# A nanobody against holo-[acyl-carrier-protein] synthase

The target is bacterial holo-[acyl-carrier-protein] synthase: MIAGIGIDIVDIARIEALLNRYGMRFLRRILSAEEISFCAGRHDAASCVAGRFAVKEAAFKALSMGRSSGIAFKDIVVDAAGGAPRLTLAGRALARASGLGVSRSLVSISHDHGCAVAIVILETA

The starting nanobody, numbered sequentially along its chain: QVQLVESGGGLAKPGGSLRLSCVATGTISLILFMGWYRQAPGKDRELVAEIDDDGDTKYADSVKGRFTISRDDAKNAVYLQMSDLKSEDTAVYYCNILLLQRTAFASGLYDYWGQGTRVTVSS

A model of the two together, with the target as the first chain:
């Protein structure tokens, strides 16, 4: 059963502008060290960061469902070490997911036409 | 809705001092960056000084040693102490914040600008 769903679309050029303006100071506030390392050195780094930001926003929407939740960007981490993106939830995101009875989190990311889009689906058993 | 209110601009003599203030009002979760930008007539807007939520600062080379940025998180305020003012400091000064919102009604990163406060340095 679906406990939550979220979608978000992010302008890659806006992320690139934030990166040009603030650099690593911006990245450290929204991404984990692992996410920064994964996106670093890629020729499409702004696209990579935009995708992670879109996932975090989509997951926030799926978990919060219009409620104040206090979920931070770093409470939602994207892991792509195995190829396909997966979510790791911590802190208030994990607490909220547990309260909803979430047993599985699904994520998909796509990039096209200067945008990154992410969808997050939260399933119960 | 977030609004920025600048104050403290005005007329100064060369070598004088001014202190700019900017207060952010509205629903505010976390201000990641606060800064001052300026735009002189016929020129592009440029960064003057910036401070993040850890207190780390960045200054334009033209103002280093003369200007000091600070923030007061209890008041959601940022200040620019300008000393040893020069005619080339004449500009409209804009307050800017990058705001991280995580509320029931607003989520994400938001960029807000003040309306500007004029600083004129002349003999």
């Amino acid at each position: 059963m679906i406990a939550g769903i979220g979608i978000d679309i992010v302008d890659i050029a806006r992320i690139e502008a934030l990166l040009n303006r603030y650099g690593m100071r911006f990245l450290r506030r929204i991404l984990s060290a692992e996410e920064i390392s994964f996106c670093a050195g890629r020729h499409d780094a702004a696209s990579c960061v935009a995708g992670r930001f879109a996932v975090k926003e989509a997951a926030f929407k799926a978990l919060s469902m219009g409620r104040s939740s206090g979920i931070a960007f770093k409470d939602i981490v994207v892991d792509a070490a195995g190829g396909a993106p997966r979510l790791t939830l911590a802190g208030r995101a994990l607490a909220r997911a547990s309260g909803l009875g979430v047993s599985r989190s699904l994520v998909s990311i796509s990039h096209d036409h200067g945008c990154a889009v992410a969808i997050v689906i939260l399933e119960t058993a | 809705q977030v609004q920025l209110v600048e104050s403290g601009g005005g007329l100064a003599k060369p070598g004088g001092s001014l202190r700019l203030s900017c207060v952010a009002t509205g629903t505010i979760s976390l201000i990641l960056f606060m800064g001052w930008y300026r735009q002189a007539p016929g020129k592009d807007r440029e960064l003057v000084a910036e401070i993040d939520d850890d207190g780390d600062t960045k200054y334009a080379d033209s103002v280093k040693g003369r200007f000091t940025i600070s923030r007061d998180d209890a008041k959601n305020a940022v200040y620019l102490q300008m000393s040893d003012l020069k005619s080339e400091d004449t500009a409209v000064y804009y307050c800017n914040i990058l705001l991280l919102q995580r509320t029931a009604f607003a989520s994400g990163l938001y960029d807000y600008w003040g309306q500007g406060t004029r600083v004129t340095v002349s003999s």

All structures and binding effects here are model predictions, so experiments might show something different.

## 1. L32I, F33Y and D52Y

Our first candidate combines L32I and F33Y in CDR1 with D52Y in CDR2, and it is predicted to be deleterious. Binder Phe33 rests against the target's Tyr22, Arg25 and Phe26, whereas tyrosine finds no lasting partner. Ile32 adds target Phe73 and Tyr52 leans on target Arg29, apparently without compensating. We keep the starting nanobody as the working design.

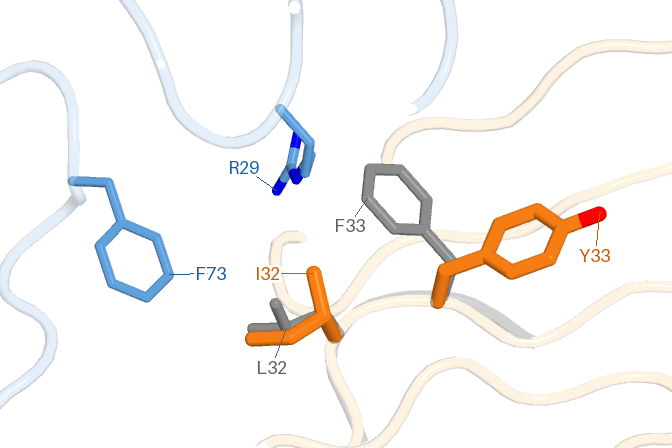
F33Y and L32I near target Arg29 and Phe73, with the old binder laid onto the new pose, old side chains gray, new ones orange and target residues blue. Each close-up shows one of several predicted models, with close polar atoms joined by dashes; the discussion ignores those that don't recur across predictions.

## 2. I51K, D53L and S107L

With I51K and D53L in CDR2 and S107L in CDR3, the candidate scores far below the working design. Leucine cannot reproduce Asp53's salt bridge to target Arg29 or Ser107's hydrogen bond to target Glu57. Binder Arg102 also loses its salt bridge to Glu57, and Lys51 stays clear of the target. Trading charged and polar pairings for nonpolar contact probably explains the drop.

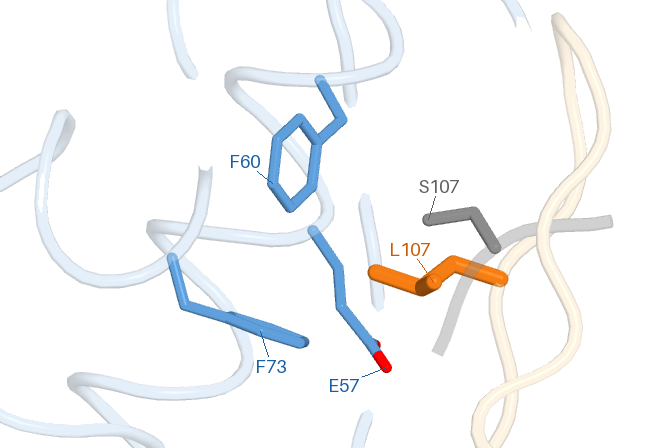
S107L beside target Glu57, Phe60 and Phe73.

## 3. F33M

F33M, alone in CDR1, is predicted to be beneficial. Methionine stays against target Tyr22 and Arg25 but gives up Phe26. Meanwhile, binder Asp52, Leu100 and Trp113 settle against target Arg29, Phe53 and Arg21, respectively. A flexible chain in place of a rigid ring may let the surrounding surface fit better. This becomes our working design.

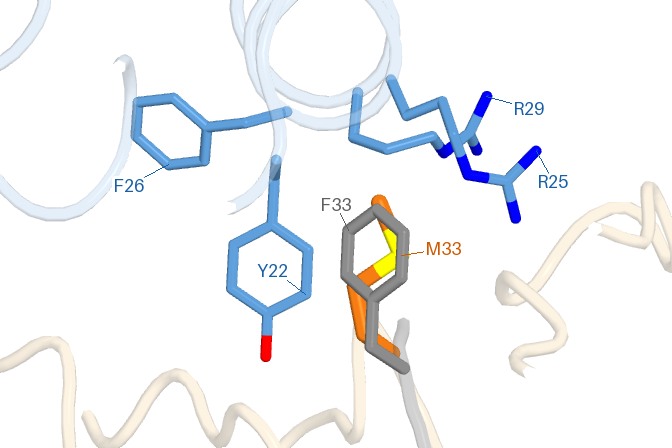
F33M with target Tyr22, Arg25, Phe26 and Arg29.

## 4. L32E, D56W, N96L and L98Y

Next come L32E in CDR1, D56W in CDR2, and N96L and L98Y in CDR3, a set predicted to be severely damaging. The candidate cannot be placed reliably on the target, so we can only look at what it replaces. Binder Asp56 forms salt bridges with target Arg25 and Arg28, Asn96 hydrogen-bonds to target Arg21 and Tyr22, and Leu98 nestles among target Leu18, Tyr22 and Phe26. Disturbing any of these could contribute.

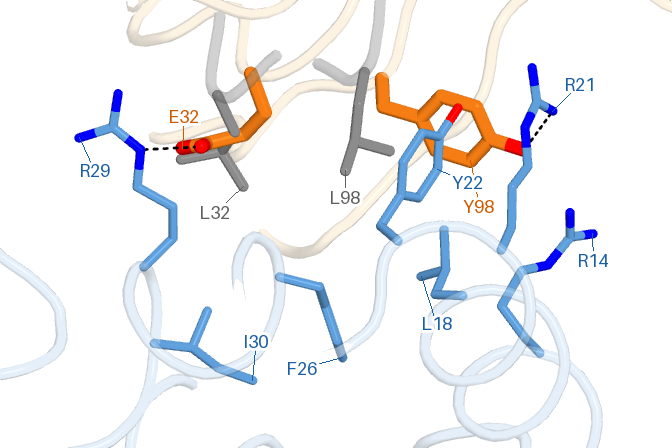
L98Y and L32E with target residues including Leu18, Tyr22, Phe26 and Arg29.

## 5. M33I, D52M, F105L and L109F

M33I in CDR1, D52M in CDR2, and F105L and L109F in CDR3 together score above the working design. Phe109 keeps the backbone hydrogen bond to target Arg14 and the contacts with Leu18, Phe26 and Phe53, and it also reaches Ile15. A larger hydrophobic side chain plausibly fills this pocket between helices better.

Binder Met52 lies along target Arg25 as well as Arg29, Ile33 retains only target Tyr22, and position 105 remains unengaged. We cannot divide the credit, and all four changes go forward.

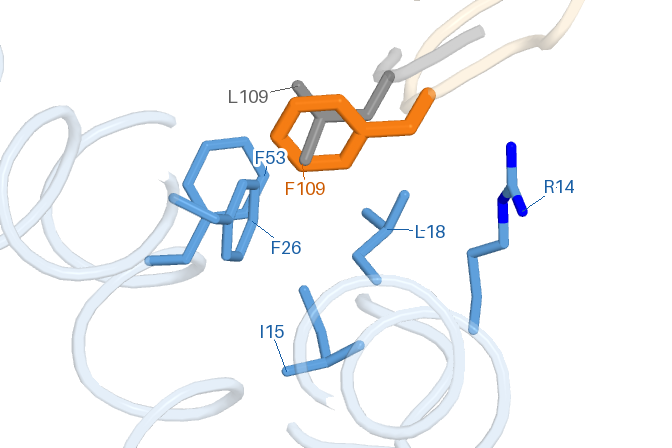
L109F among target Arg14, Ile15, Leu18, Phe26 and Phe53.

## 6. R102H

On its own, R102H in CDR3 is predicted to be deleterious. Arginine forms a salt bridge with target Glu57, touches Phe60 and hydrogen-bonds to the backbone of Arg67. The shorter, mostly uncharged histidine simply rests against target Lys61 and Arg67. Leaving Glu57 without this partner is a likely cost, and Arg102 stays.

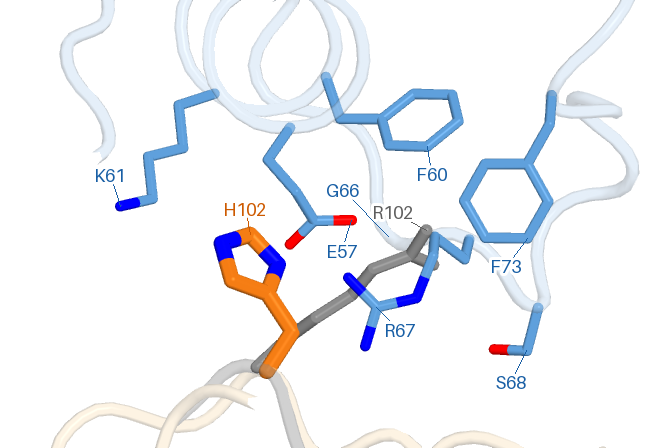
R102H near target Glu57, Phe60, Lys61 and Arg67.

## 7. L99V

The CDR3 change L99V is predicted to be neutral. Neither side chain engages the target consistently. Farther along the loop, binder Ala104, Leu105 and Ser107 gain backbone hydrogen bonds to target Lys61, Ile9 and Asp8, while Arg102 leaves target Phe60. New hydrogen bonds, then, need not bring a net gain. We keep Leu99.

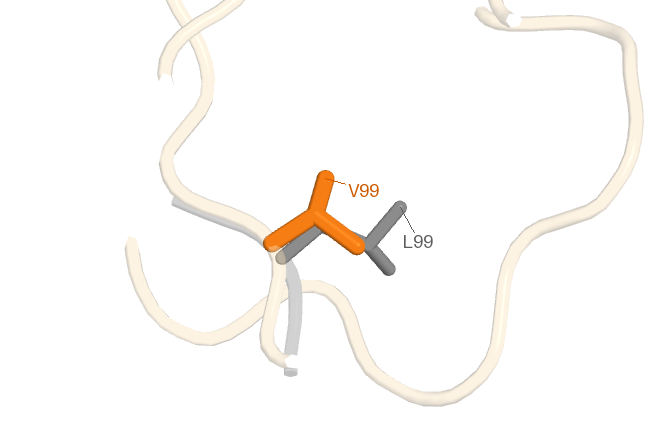
L99V, with no target residue close enough to be drawn.

## 8. S29D, R102H and Y110L

Combining S29D in CDR1 with R102H and Y110L in CDR3 gives a candidate that scores below the working design. Asp29 gains a salt bridge to target Arg67, but His102 only grazes target Glu57 and Arg67, both of which arginine engages. Position 110 just brushes target Arg14 either way. The weaker contact at 102 may outweigh the new charge pair.

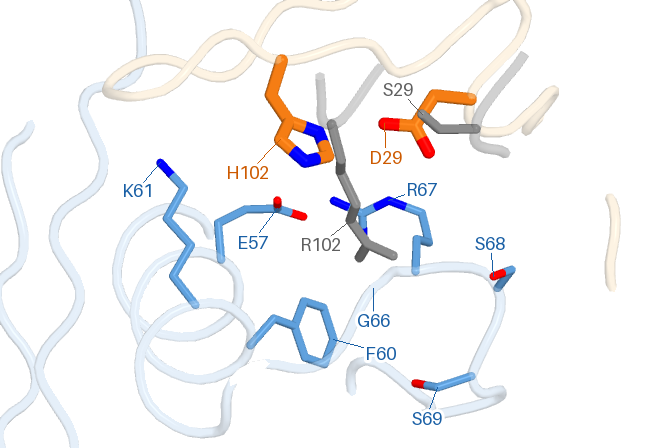
R102H and S29D with target residues including Glu57, Arg67 and Ser68.

## 9. I33V, R102Y and D111K

I33V in CDR1, with R102Y and D111K in CDR3, is predicted to be strongly deleterious. Binder Asp111 pairs with target Arg14 and Arg21, and lysine removes those salt bridges while bringing positive charge to a positive helix. Tyr102 spreads over target Phe60, Gly66, Arg67 and Phe73 but abandons Glu57. Val33 still meets target Tyr22, so I would suspect the lost charge pairs first.

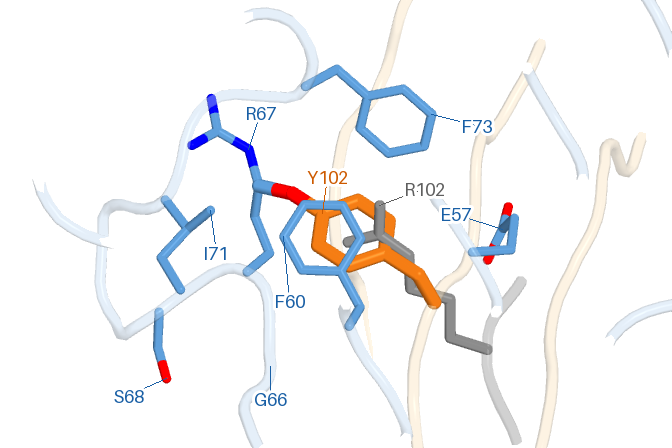
R102Y near target Glu57, Phe60, Arg67 and Phe73.

## 10. R102H, G108I and Y110L

Here R102H, G108I and Y110L, all in CDR3, are predicted to be advantageous. His102 now hydrogen-bonds to target Glu57 and rests against Arg67. Binder Leu105 pairs backbone to backbone with Ile9 on a target strand, and both Leu105 and Ala106 lie against that residue.

Leu110 remains at the fringe, and Ile108, like glycine, has no regular target partner. Compared with candidate 8, we have G108I instead of S29D, which suggests that restricting a flexible glycine helps shape the loop. G108I is not tested alone, however. All three changes enter the working design.

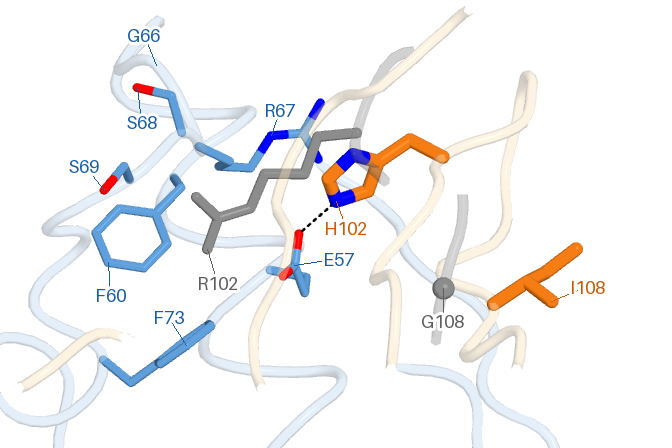
R102H and G108I with target residues including Glu57, Phe60 and Arg67.

## 11. L32E, M52V, D56E and L105G

This candidate carries L32E in CDR1, M52V and D56E in CDR2, and L105G in CDR3, and it scores far below the working design. No trustworthy binding position emerges. Glutamate replaces a leucine lying against target Phe26 and Arg29, valine shortens the chain along target Arg25 and Arg29, and glycine removes a side chain touching target Ile9. L32E also appears in candidate 4, which makes it a suspect, though never an isolated one.

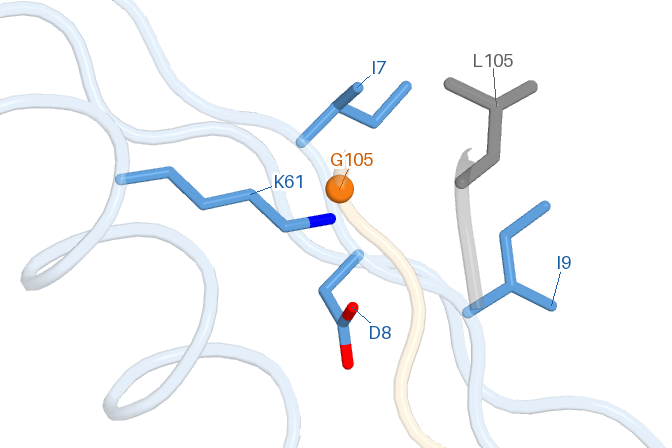
L105G near target Ile7, Asp8, Ile9 and Lys61, with the variant laid onto the earlier design's pose.

## 12. F109Y

F109Y adds a single hydroxyl in CDR3 and is predicted to be severely damaging. Tyrosine keeps the backbone hydrogen bond to target Arg14 and still touches Leu18, Phe26 and Phe53, but it no longer fits against Ile15 or Arg14. Binder His102 also loses its hydrogen bond to target Glu57. Leucine and phenylalanine both suit this pocket, so it probably lacks room or a partner for a polar tip.

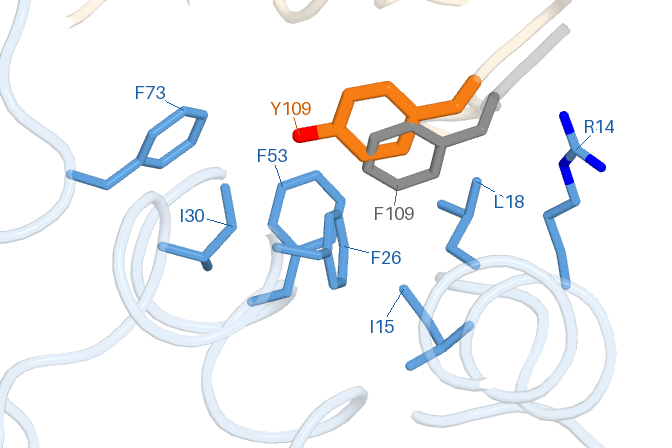
F109Y among target residues including Ile15, Leu18, Phe26 and Phe53.

## 13. I33F, H102S and S107Y

Taken together, I33F in CDR1 and H102S and S107Y in CDR3 are predicted to be highly deleterious. Phe33 adds contact with target Arg25, but Ser102 loses histidine's hydrogen bond to target Glu57. Binder Ser107 hydrogen-bonds to target Asp8 and the backbone of Ile9, and tyrosine does neither. Binder Leu105 leaves Ile9 too, suggesting that the bulky ring pushes the loop off the strand.

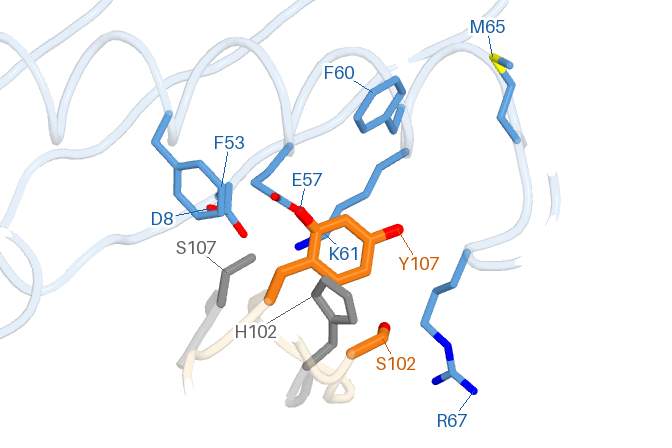
S107Y and H102S with target residues including Asp8, Glu57 and Arg67.

## 14. L100Y, A106P and L110N

The CDR3 changes L100Y, A106P and L110N score below the working design. Where Leu100 touches only target Phe53, tyrosine also reaches Arg67 and Phe73 and hydrogen-bonds to Glu57. Yet Pro106 scarcely meets target Ile9, and binder Leu105 loses its pairing there, perhaps because proline constrains the neighboring backbone. Asn110 stays peripheral. Any benefit from Tyr100 is hidden in the combination.

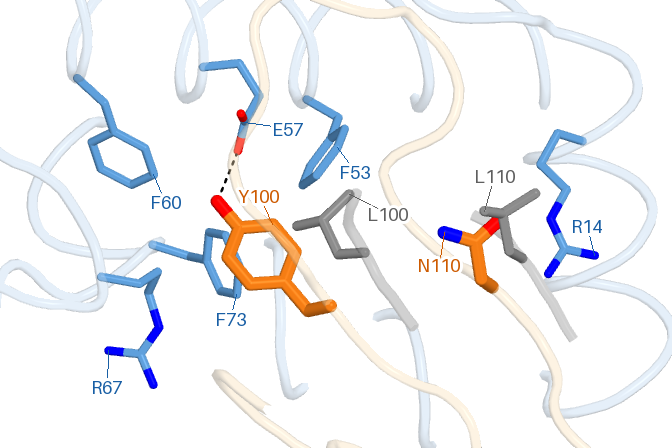
L100Y and L110N with target residues including Arg14, Phe53, Glu57 and Phe73.

## 15. D56E, L105I and S107E

With D56E in CDR2 and L105I and S107E in CDR3, the candidate is predicted to be very damaging to binding. Glu107 gains a salt bridge to target Arg67 but sits close to the target's Asp8 and Glu57, where repulsion is likely. Ile105 loses the pairing with target Ile9. Glu56 switches from target Arg25 to Arg28, and binder Lys58 ends up near the like-charged Arg25.

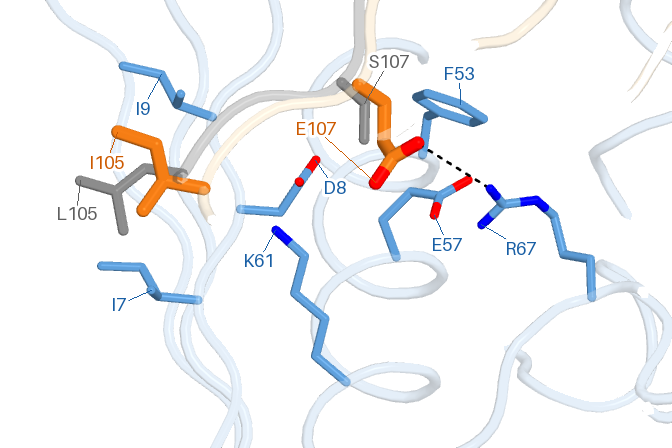
S107E and L105I with target residues including Asp8, Ile9, Glu57 and Arg67.

## 16. E50Y

E50Y in CDR2 is predicted to be tolerated, scoring about level with the working design. Tyrosine lies against target Tyr22 and Arg25, as glutamate does, but gives up the salt bridge to Arg25. Binder Asp56 now presses against that arginine and Thr57 offers it a backbone hydrogen bond, which may compensate. We keep Glu50.

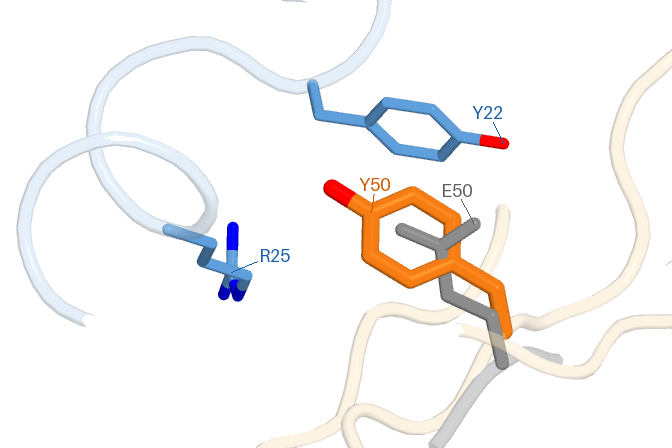
E50Y beside target Tyr22 and Arg25.

## 17. A106D, S107A and L110S

A106D, S107A and L110S in CDR3 score far below the working design. Asp106 trades contact with target Ile9 for a salt bridge to Lys61, at the price of sitting near the negative Asp8. Ala107 has no hydroxyl to offer Asp8, and binder positions 105 and 107 both lose their backbone pairing with Ile9. Ser110 remains marginal, so the disrupted strand contact is the likelier cause.

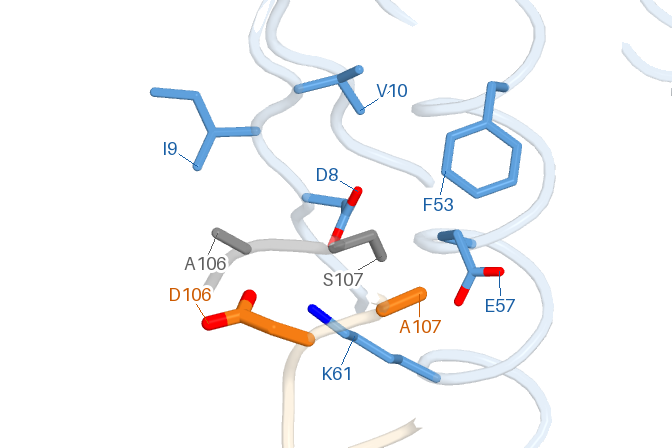
S107A and A106D with target residues including Asp8, Ile9, Glu57 and Lys61.

## What this target wants

The best design is candidate 10, which scores far above the start and has a confidently predicted interface. It carries F33I, D52M, R102H, F105L, G108I, L109F and Y110L.

Its sequence: QVQLVESGGGLAKPGGSLRLSCVATGTISLILIMGWYRQAPGKDRELVAEIMDDGDTKYADSVKGRFTISRDDAKNAVYLQMSDLKSEDTAVYYCNILLLQHTALASIFLDYWGQGTRVTVSS

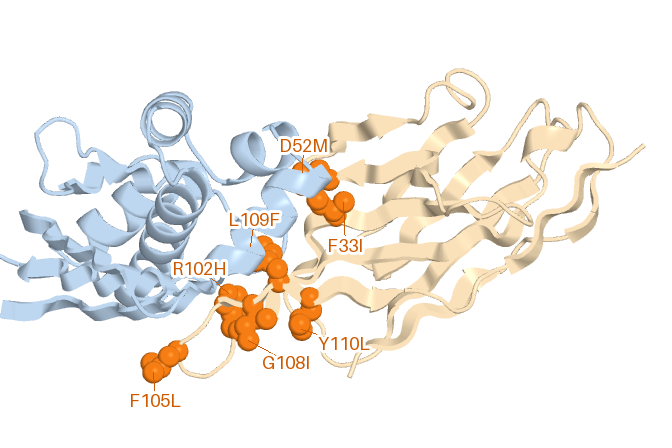
The final complex, with the target pale blue, the binder pale orange and side chains that differ from the start as orange spheres.

The predictions favor a hydrophobic center, with binder Phe109 among target Ile15, Leu18, Phe26 and Phe53, flanked by Leu98 and Leu100. In CDR1, they favor Leu32 against target Phe26 and Arg29, and a nonaromatic hydrophobic residue, methionine or isoleucine, at 33 beside target Tyr22.

Around that center, they favor keeping acidic partners for the target's arginines: Asp111 for Arg14 and Arg21, Asp53 for Arg29, and Asp56 for Arg25. Binder Tyr37 and Asn96 add hydrogen bonds to Arg21. Not every acid is needed, since 50 accepts tyrosine and the best design has methionine at 52.

In CDR3, the predictions favor a residue at 102 that bonds to target Glu57, either arginine or, in the loop carrying Ile108 and Leu110, histidine. They also favor Leu105, Ala106 and a small, hydrogen-bonding Ser107 along target Asp8 and Ile9.

The clearest thing to avoid is a hydroxyl on the ring at 109. On the weaker evidence of combined changes, the predictions also disfavor acids at 32, 106 or 107, bulk at 107, proline at 106 and positive charge at 111.